# Shaping a nanobody against an asparagine synthetase domain-containing protein

The target is an asparagine synthetase domain-containing protein from Geovibrionaceae.

Target sequence: METYFNKFDKVFVALSGGADSAAVLMMAVEYLGADRVTAFTCTGSHVFGHEIETAKEISAKLGVKHVCMVVDMPEQFYENAPDRCYHCKKATLAKIVEMAKGDTIFDGTNIDDDPRNRPGFRALQETGIISPLRDLGLGKSFTLDKVKPLDIDFHDESCKATRLTLPIDEERMDRVERVESLLRDRFRGLRYRLDDNRIEFKKPVRLSASDFENIVNAVGMIS

Starting nanobody: EVQLVESGGGLVQAGGSLRLSCAASGFSVGDNDMGWYRQAPGKQRVVVASIFSDGSTLYANSVKGRFTISRDNAKNTVYLQMNSLKPEDTAVYYCARFLITPFHLIVSWGQGTQVTVSS

Structure prediction before any mutation:
Amino acid sequence: METYFNKFDKVFVALSGGADSAAVLMMAVEYLGADRVTAFTCTGSHVFGHEIETAKEISAKLGVKHVCMVVDMPEQFYENAPDRCYHCKKATLAKIVEMAKGDTIFDGTNIDDDPRNRPGFRALQETGIISPLRDLGLGKSFTLDKVKPLDIDFHDESCKATRLTLPIDEERMDRVERVESLLRDRFRGLRYRLDDNRIEFKKPVRLSASDFENIVNAVGMIS
Amino acid sequence: EVQLVESGGGLVQAGGSLRLSCAASGFSVGDNDMGWYRQAPGKQRVVVASIFSDGSTLYANSVKGRFTISRDNAKNTVYLQMNSLKPEDTAVYYCARFLITPFHLIVSWGQGTQVTVSS
Repeated sequence: METYFNKFDKVFVALSGGADSAAVLMMAVEYLGADRVTAFTCTGSHVFGHEIETAKEISAKLGVKHVCMVVDMPEQFYENAPDRCYHCKKATLAKIVEMAKGDTIFDGTNIDDDPRNRPGFRALQETGIISPLRDLGLGKSFTLDKVKPLDIDFHDESCKATRLTLPIDEERMDRVERVESLLRDRFRGLRYRLDDNRIEFKKPVRLSASDFENIVNAVGMIS
Repeated sequence: EVQLVESGGGLVQAGGSLRLSCAASGFSVGDNDMGWYRQAPGKQRVVVASIFSDGSTLYANSVKGRFTISRDNAKNTVYLQMNSLKPEDTAVYYCARFLITPFHLIVSWGQGTQVTVSS
């Protein structure tokens, strides 16, 4: 750990609201000091608001400078092409590279991430961004243990566009967020599939009458 | 293929009555949770009444005592009896079907039927 981080001076950490990037930020602060670390979060209409609030909370708890900025998505994102995630990641990483001005950039990729299952992985390799968890052979179990002292309820959210087919646009992404935000506390990991008029549960559910009423009202609010 | 076809809407004077019908195909209404929703101009779609697969019902407070949801499983049809109609009941009325499995809730909508209540 220490010998890995000692070769870096100032670093930017690509911080989402997720546990992996939080673990990387904690490690960077531990070995380099908070004054040598900047957390960078990209936002936009495709990012859930609760993910941004979580990123702000992580940075505040670690005493790290945190920069949030809006990144406009390219046309290929809105076309919902098979490589949508590559184009989203590429735009995001390009903005981070611009802001880092030659400083080292860390991301949260871990050893359990399969490059073939991560469309954004190609974009990552094109930028030369460093993945400390992967370089150190560390996986998801390490990151979950590392972040426990933060006392943060992490949600593994994909972007809003993963719930949509076509069209991808701001209004439809906002509809997804509104429905999921009303139901997320009761049904962790739930997805609203707007184009199918479908609620998808991460775990098998048995719905109470109250659960059913809340779901029905949430869906009706967005018609 | 799941289909819901609403009928029975129209123009009626305040205090009058209408009966809406939702003819369903592609599934059995008795095995599903069903509902009526309405959408007034410029407003969001809101629940009016629900009938669950076990036969129990729920009503919005604004329609309790005036509206009755029912079903005829042999005709595969859900009804909304609307009595003592008020101008504020003016809306497009939608039939909805809810399929619940351990991993999903799927909503199917009809095309809607206009109800207009004149004063």

All structures and outcomes here are computed predictions, not laboratory measurements.

## The middle of CDR3

The first design makes two mutations in the nanobody's CDR3 loop, F103Y and H104S (numbered sequentially along the chain). The starting nanobody cannot be placed reliably on the target, so Phe103 and His104 have no known contacts.

Predicted binding is much stronger, and this becomes the parent sequence, the base for further mutations. Tyr103 forms a backbone hydrogen bond with target Phe201 and rests against Lys203 and Pro204, while Ser104 touches target Arg198. A ring with a polar tip may suit that loop, and a small serine may fit beside the long arginine, but neither mutation can be credited alone.

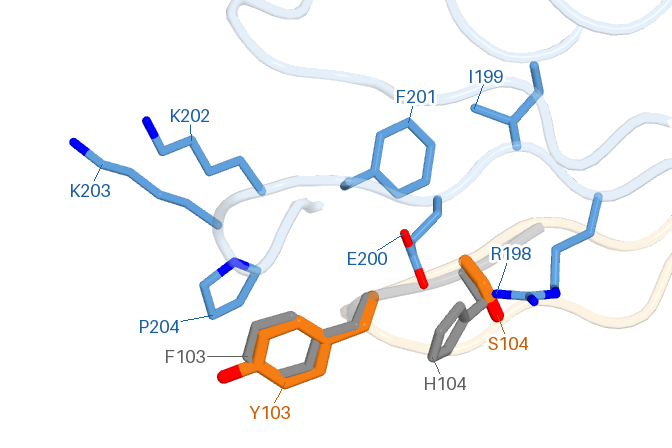
F103Y and H104S beside target Arg198 through Pro204, with old side chains in gray, new ones in orange and target residues in blue. The close-ups each come from a single predicted structure, whose polar contacts are dashed; the text follows the consensus of the predictions, so the two can differ.

## CDR3 and the target helix

Next come F98L and P102M. In the parent sequence, Phe98 lies against Phe212 and Val216 of a target helix, while Pro102 touches target Pro204 and bonds, backbone to backbone, with Val205.

Predicted binding is far weaker, and the nanobody no longer settles into a reliable position. Losing the aromatic ring, the proline's rigidity or both could be responsible.

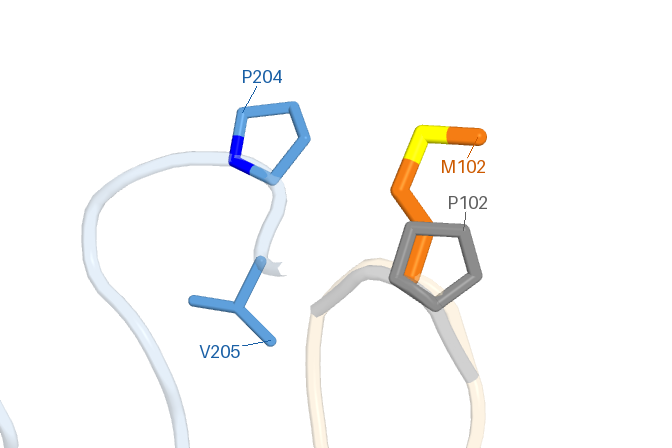
P102M with target Pro204 and Val205.

L105Y changes a leucine that pairs its backbone with target Ile199 and sets its side chain against Phe212 and Ile215.

This mutation alone sharply reduces predicted binding, leaving no dependable model of the complex. Tyrosine is probably too bulky, rigid or polar for this hydrophobic space between strand and helix.

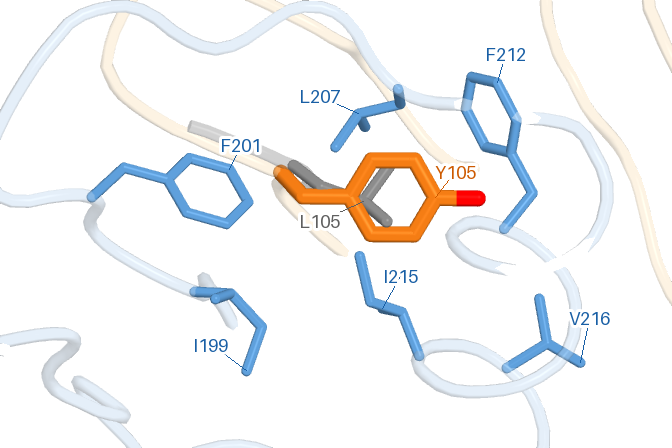
L105Y among target Ile199, Phe201, Phe212 and Ile215.

Another design combines L58T, in CDR2, with F98S. Leu58 has no consistent contact in the parent sequence, whereas Phe98 meets target Phe212 and Val216.

Predicted binding is weaker. Ser98 reaches Phe212 but not Val216, Thr58 finds no regular partner, and nanobody Leu105 picks up target Phe201. Poorer coverage of the helix is a plausible cause, though L58T may contribute.

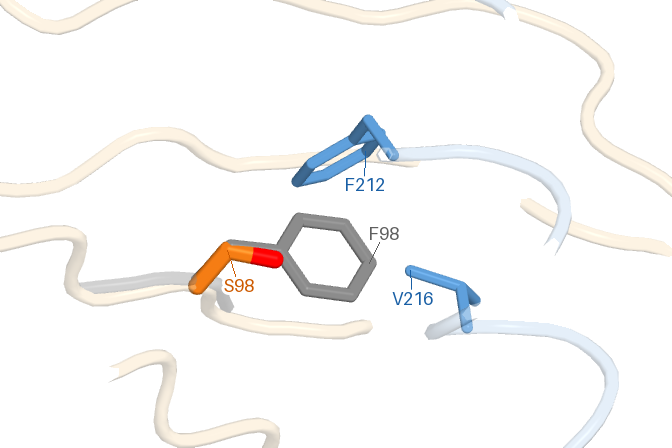
F98S facing target Phe212 and Val216.

F98I and V107S alter that same helix contact along with Val107, whose backbone hydrogen bonds to target Asn197.

The pair makes predicted binding much weaker, and the nanobody's placement becomes uncertain. Valine favors the extended shape needed for strand pairing, so serine might loosen this stretch, while isoleucine offers the helix less surface than a ring.

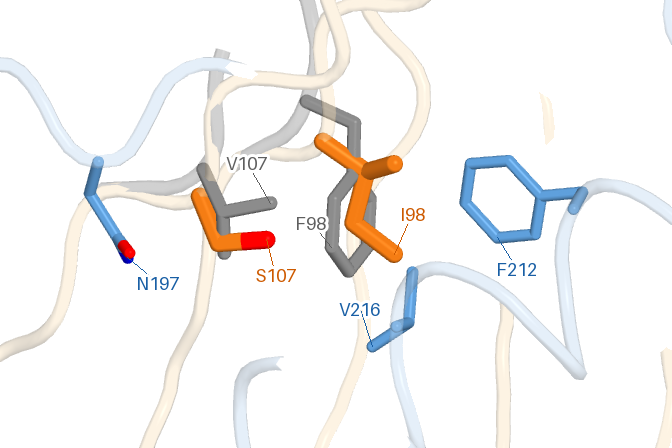
F98I and V107S, overlaid on the parent's pose, with target Asn197, Phe212 and Val216.

## The target loop and the space beside it

F98M comes with Y103F. Phe98 covers target Phe212 and Val216, and Tyr103 bonds to the backbone of target Phe201 while lying along Lys203 and Pro204.

Predicted binding is greatly reduced, with no trustworthy arrangement to inspect. The starting nanobody also has Phe103 and is equally hard to place, which suggests that the tyrosine hydroxyl matters. F98M, however, could also explain the loss.

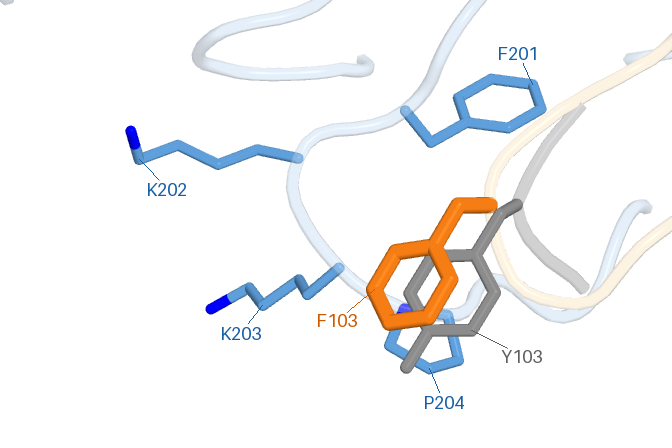
Y103F alongside target Phe201 through Pro204.

The following design pairs F98M with Y103V, changing the same helix and loop contacts.

Again predicted binding is far weaker and the complex is poorly defined. Valine may be too short to lie along the target loop as tyrosine does, but its effect cannot be separated from that of Met98.

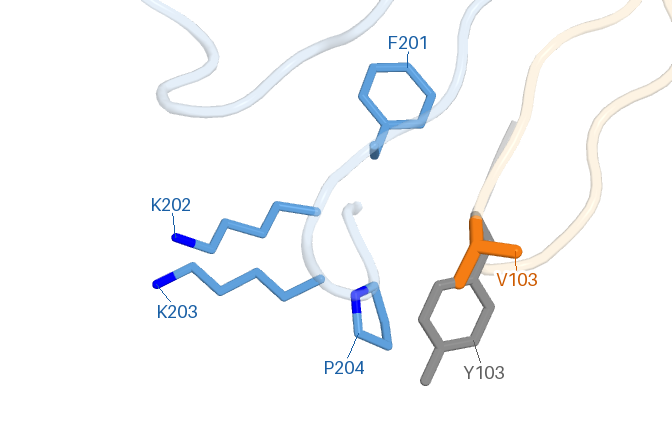
Y103V near target Phe201, Lys203 and Pro204.

L105M replaces the leucine that pairs with target Ile199 and touches Phe212 and Ile215.

Predicted binding is greatly improved, making this the new parent sequence. Met105 keeps those contacts and adds target Phe201, although nanobody Gln44 loses touch with target Met221. A slender, flexible, nonpolar side chain can probably adapt to a space that tyrosine cannot.

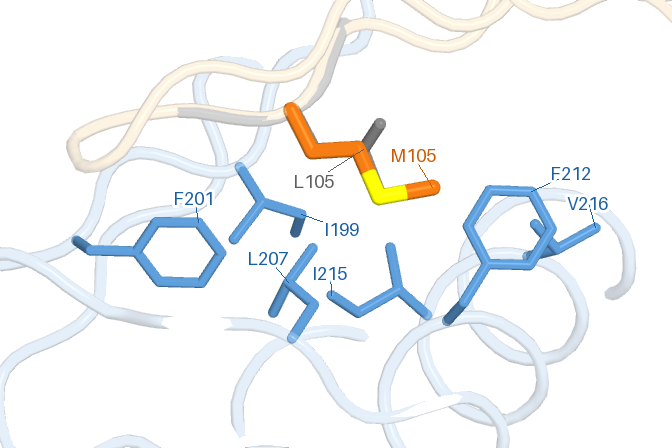
L105M surrounded by target Ile199, Phe201, Phe212 and Ile215.

P102W and Y103M change neighbors that both touch target Pro204, with backbone bonds to Val205 and Phe201 respectively.

The result is much weaker predicted binding. Met103 retains the Phe201 bond and contacts Lys203 and Pro204, but Trp102 only grazes Pro204 and Val205, and its backbone bond is gone. The large indole may unseat this turn, and losing the tyrosine ring may add to the cost.

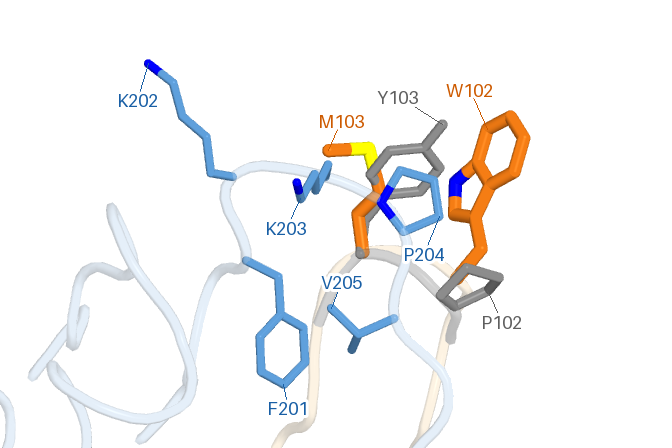
P102W and Y103M with target Phe201 through Val205.

## Along the strand and into the turn

F98I now accompanies S104M. Phe98 sits against target Phe212 and Val216, and Ser104 against Arg198 on the target strand.

Predicted binding is reduced. Ile98 keeps Phe212 but loses Val216, as Ser98 does, and the longer Met104 finds no partner beyond Arg198. The lost helix contact is a likely contributor, though either mutation could be at fault.

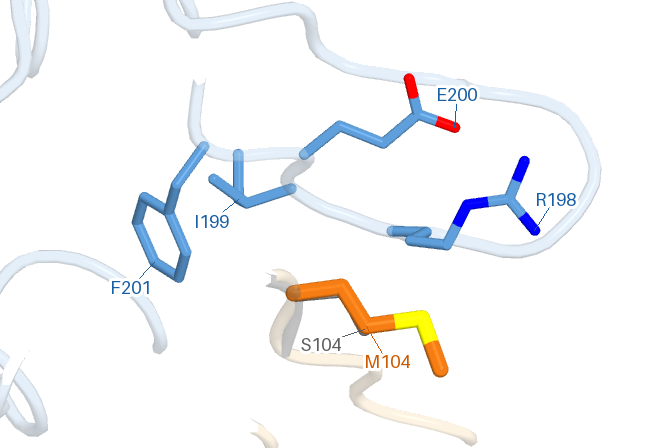
S104M beside target Arg198 through Phe201.

P102F, made alone, replaces the proline that touches target Pro204 and bonds to Val205.

Predicted binding is essentially unchanged, and the parent sequence keeps its proline. Phe102 preserves both interactions and reaches target Arg206, while nanobody Met105 gains target Leu207. The added contacts bring no clear benefit, but proline's rigidity appears dispensable if the replacement keeps the turn seated.

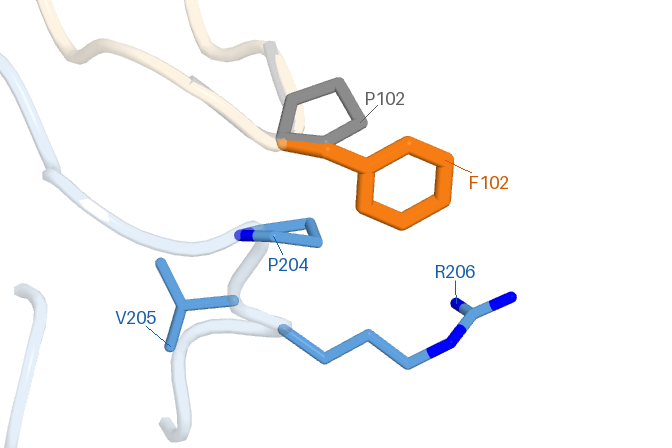
P102F next to target Pro204, Val205 and Arg206.

I100N and Y103N introduce small polar side chains. Ile100 nestles against target Leu207 and Phe212, and Tyr103 touches target Pro204 and bonds to Phe201.

Predicted binding is far weaker, and no reliable complex emerges. Asparagine is probably a poor match for the oily surface under position 100, and it offers no ring at 103. Either change could account for the drop.

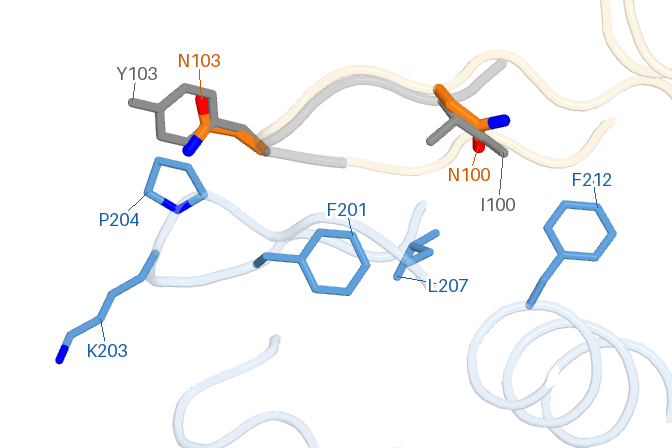
I100N and Y103N with target Phe201, Pro204, Leu207 and Phe212.

## The base of CDR3 and the framework

M105L restores leucine and is paired with I106Q. Met105 bonds to target Ile199 and contacts Phe201, Phe212 and Ile215, while Ile106 leans on target Arg198.

Predicted binding is stronger, and both mutations enter the parent sequence. Gln106 still touches Arg198 and adds a hydrogen bond to the backbone of target Asp196. Leu105 trades Phe201 for Val216. In the nanobody framework, Tyr37 and Arg45 gain hydrogen bonds to the backbones of target Val216 and Gly220, and Val47 gains contact with Val216 as Trp109 loses it.

Since leucine does much worse than methionine when Ile106 is present, glutamine is the likely source of the gain. Its amide suits these polar surroundings and makes a bond that isoleucine's side chain cannot. Met105 with Gln106 is untested.

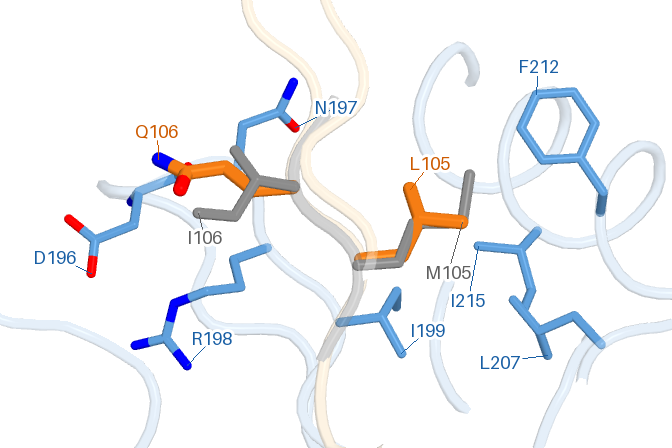
M105L and I106Q with target Asp196, Arg198, Ile199, Phe212 and Ile215.

I100L and V107I swap one hydrophobic residue for another at each site. Ile100 now touches target Phe212, and Val107 bonds to target Asn197 and contacts Val219.

Predicted binding is weaker. Leu100 meets Leu207 instead of Phe212, and Ile107 keeps its Asn197 bonds but shifts from Val219 to Val216. Nanobody Trp109 regains Val216, while Tyr37 loses its hydrogen bond and Arg45 parts from Gly220. Small changes of shape in CDR3 may therefore alter how the framework sits on the helix.

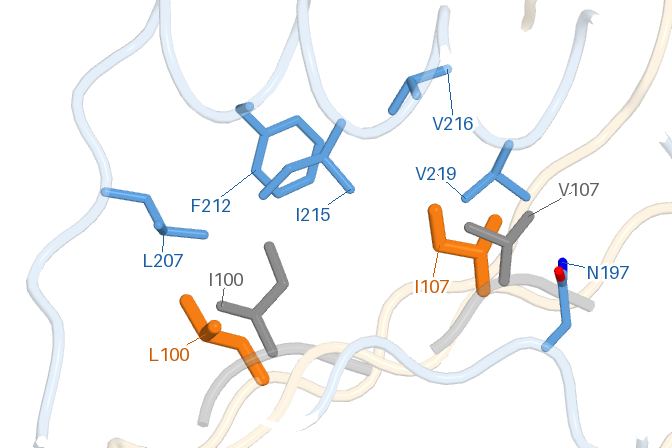
I100L and V107I with target Asn197, Leu207, Phe212, Val216 and Val219.

## The whole interface

The best design is the one made by M105L and I106Q. It differs from the start by F103Y, H104S and I106Q, and its predicted binding is far stronger, with a confidently modelled interface.

Final sequence: EVQLVESGGGLVQAGGSLRLSCAASGFSVGDNDMGWYRQAPGKQRVVVASIFSDGSTLYANSVKGRFTISRDNAKNTVYLQMNSLKPEDTAVYYCARFLITPYSLQVSWGQGTQVTVSS

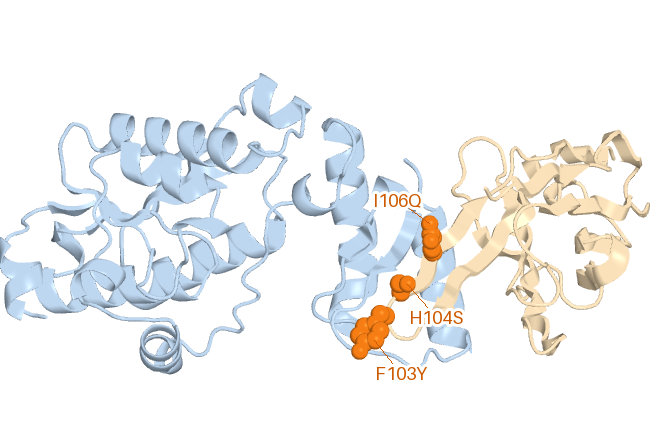
The final complex, with the target in pale blue, the nanobody in pale orange and side chains that differ from the start as orange spheres.

The predictions favor a CDR3 that runs along the target's strand and adjoining loop, pairing the backbones of nanobody positions 102, 103, 105 and 107 with target Val205, Phe201, Ile199 and Asn197. Along this stretch they favor proline or phenylalanine at 102, tyrosine at 103 together with serine at 104, leucine or methionine at 105, a hydrogen-bonding glutamine at 106 and valine at 107.

They also favor hydrophobic cover for the target helix around Phe212 and Val216. Nanobody Phe98, Ile100 and Leu105 supply it, joined by Tyr37, Val47, Phe52 and Leu58, while Arg45 and Trp109 meet the end of the helix.

The clearest thing to avoid is tyrosine at 105. Every design that replaces Phe98, Ile100, Tyr103 or Val107 also has weaker predicted binding, as does the one with tryptophan at 102. Those mutations all come in pairs, so they call for caution without fixing the blame on any one position.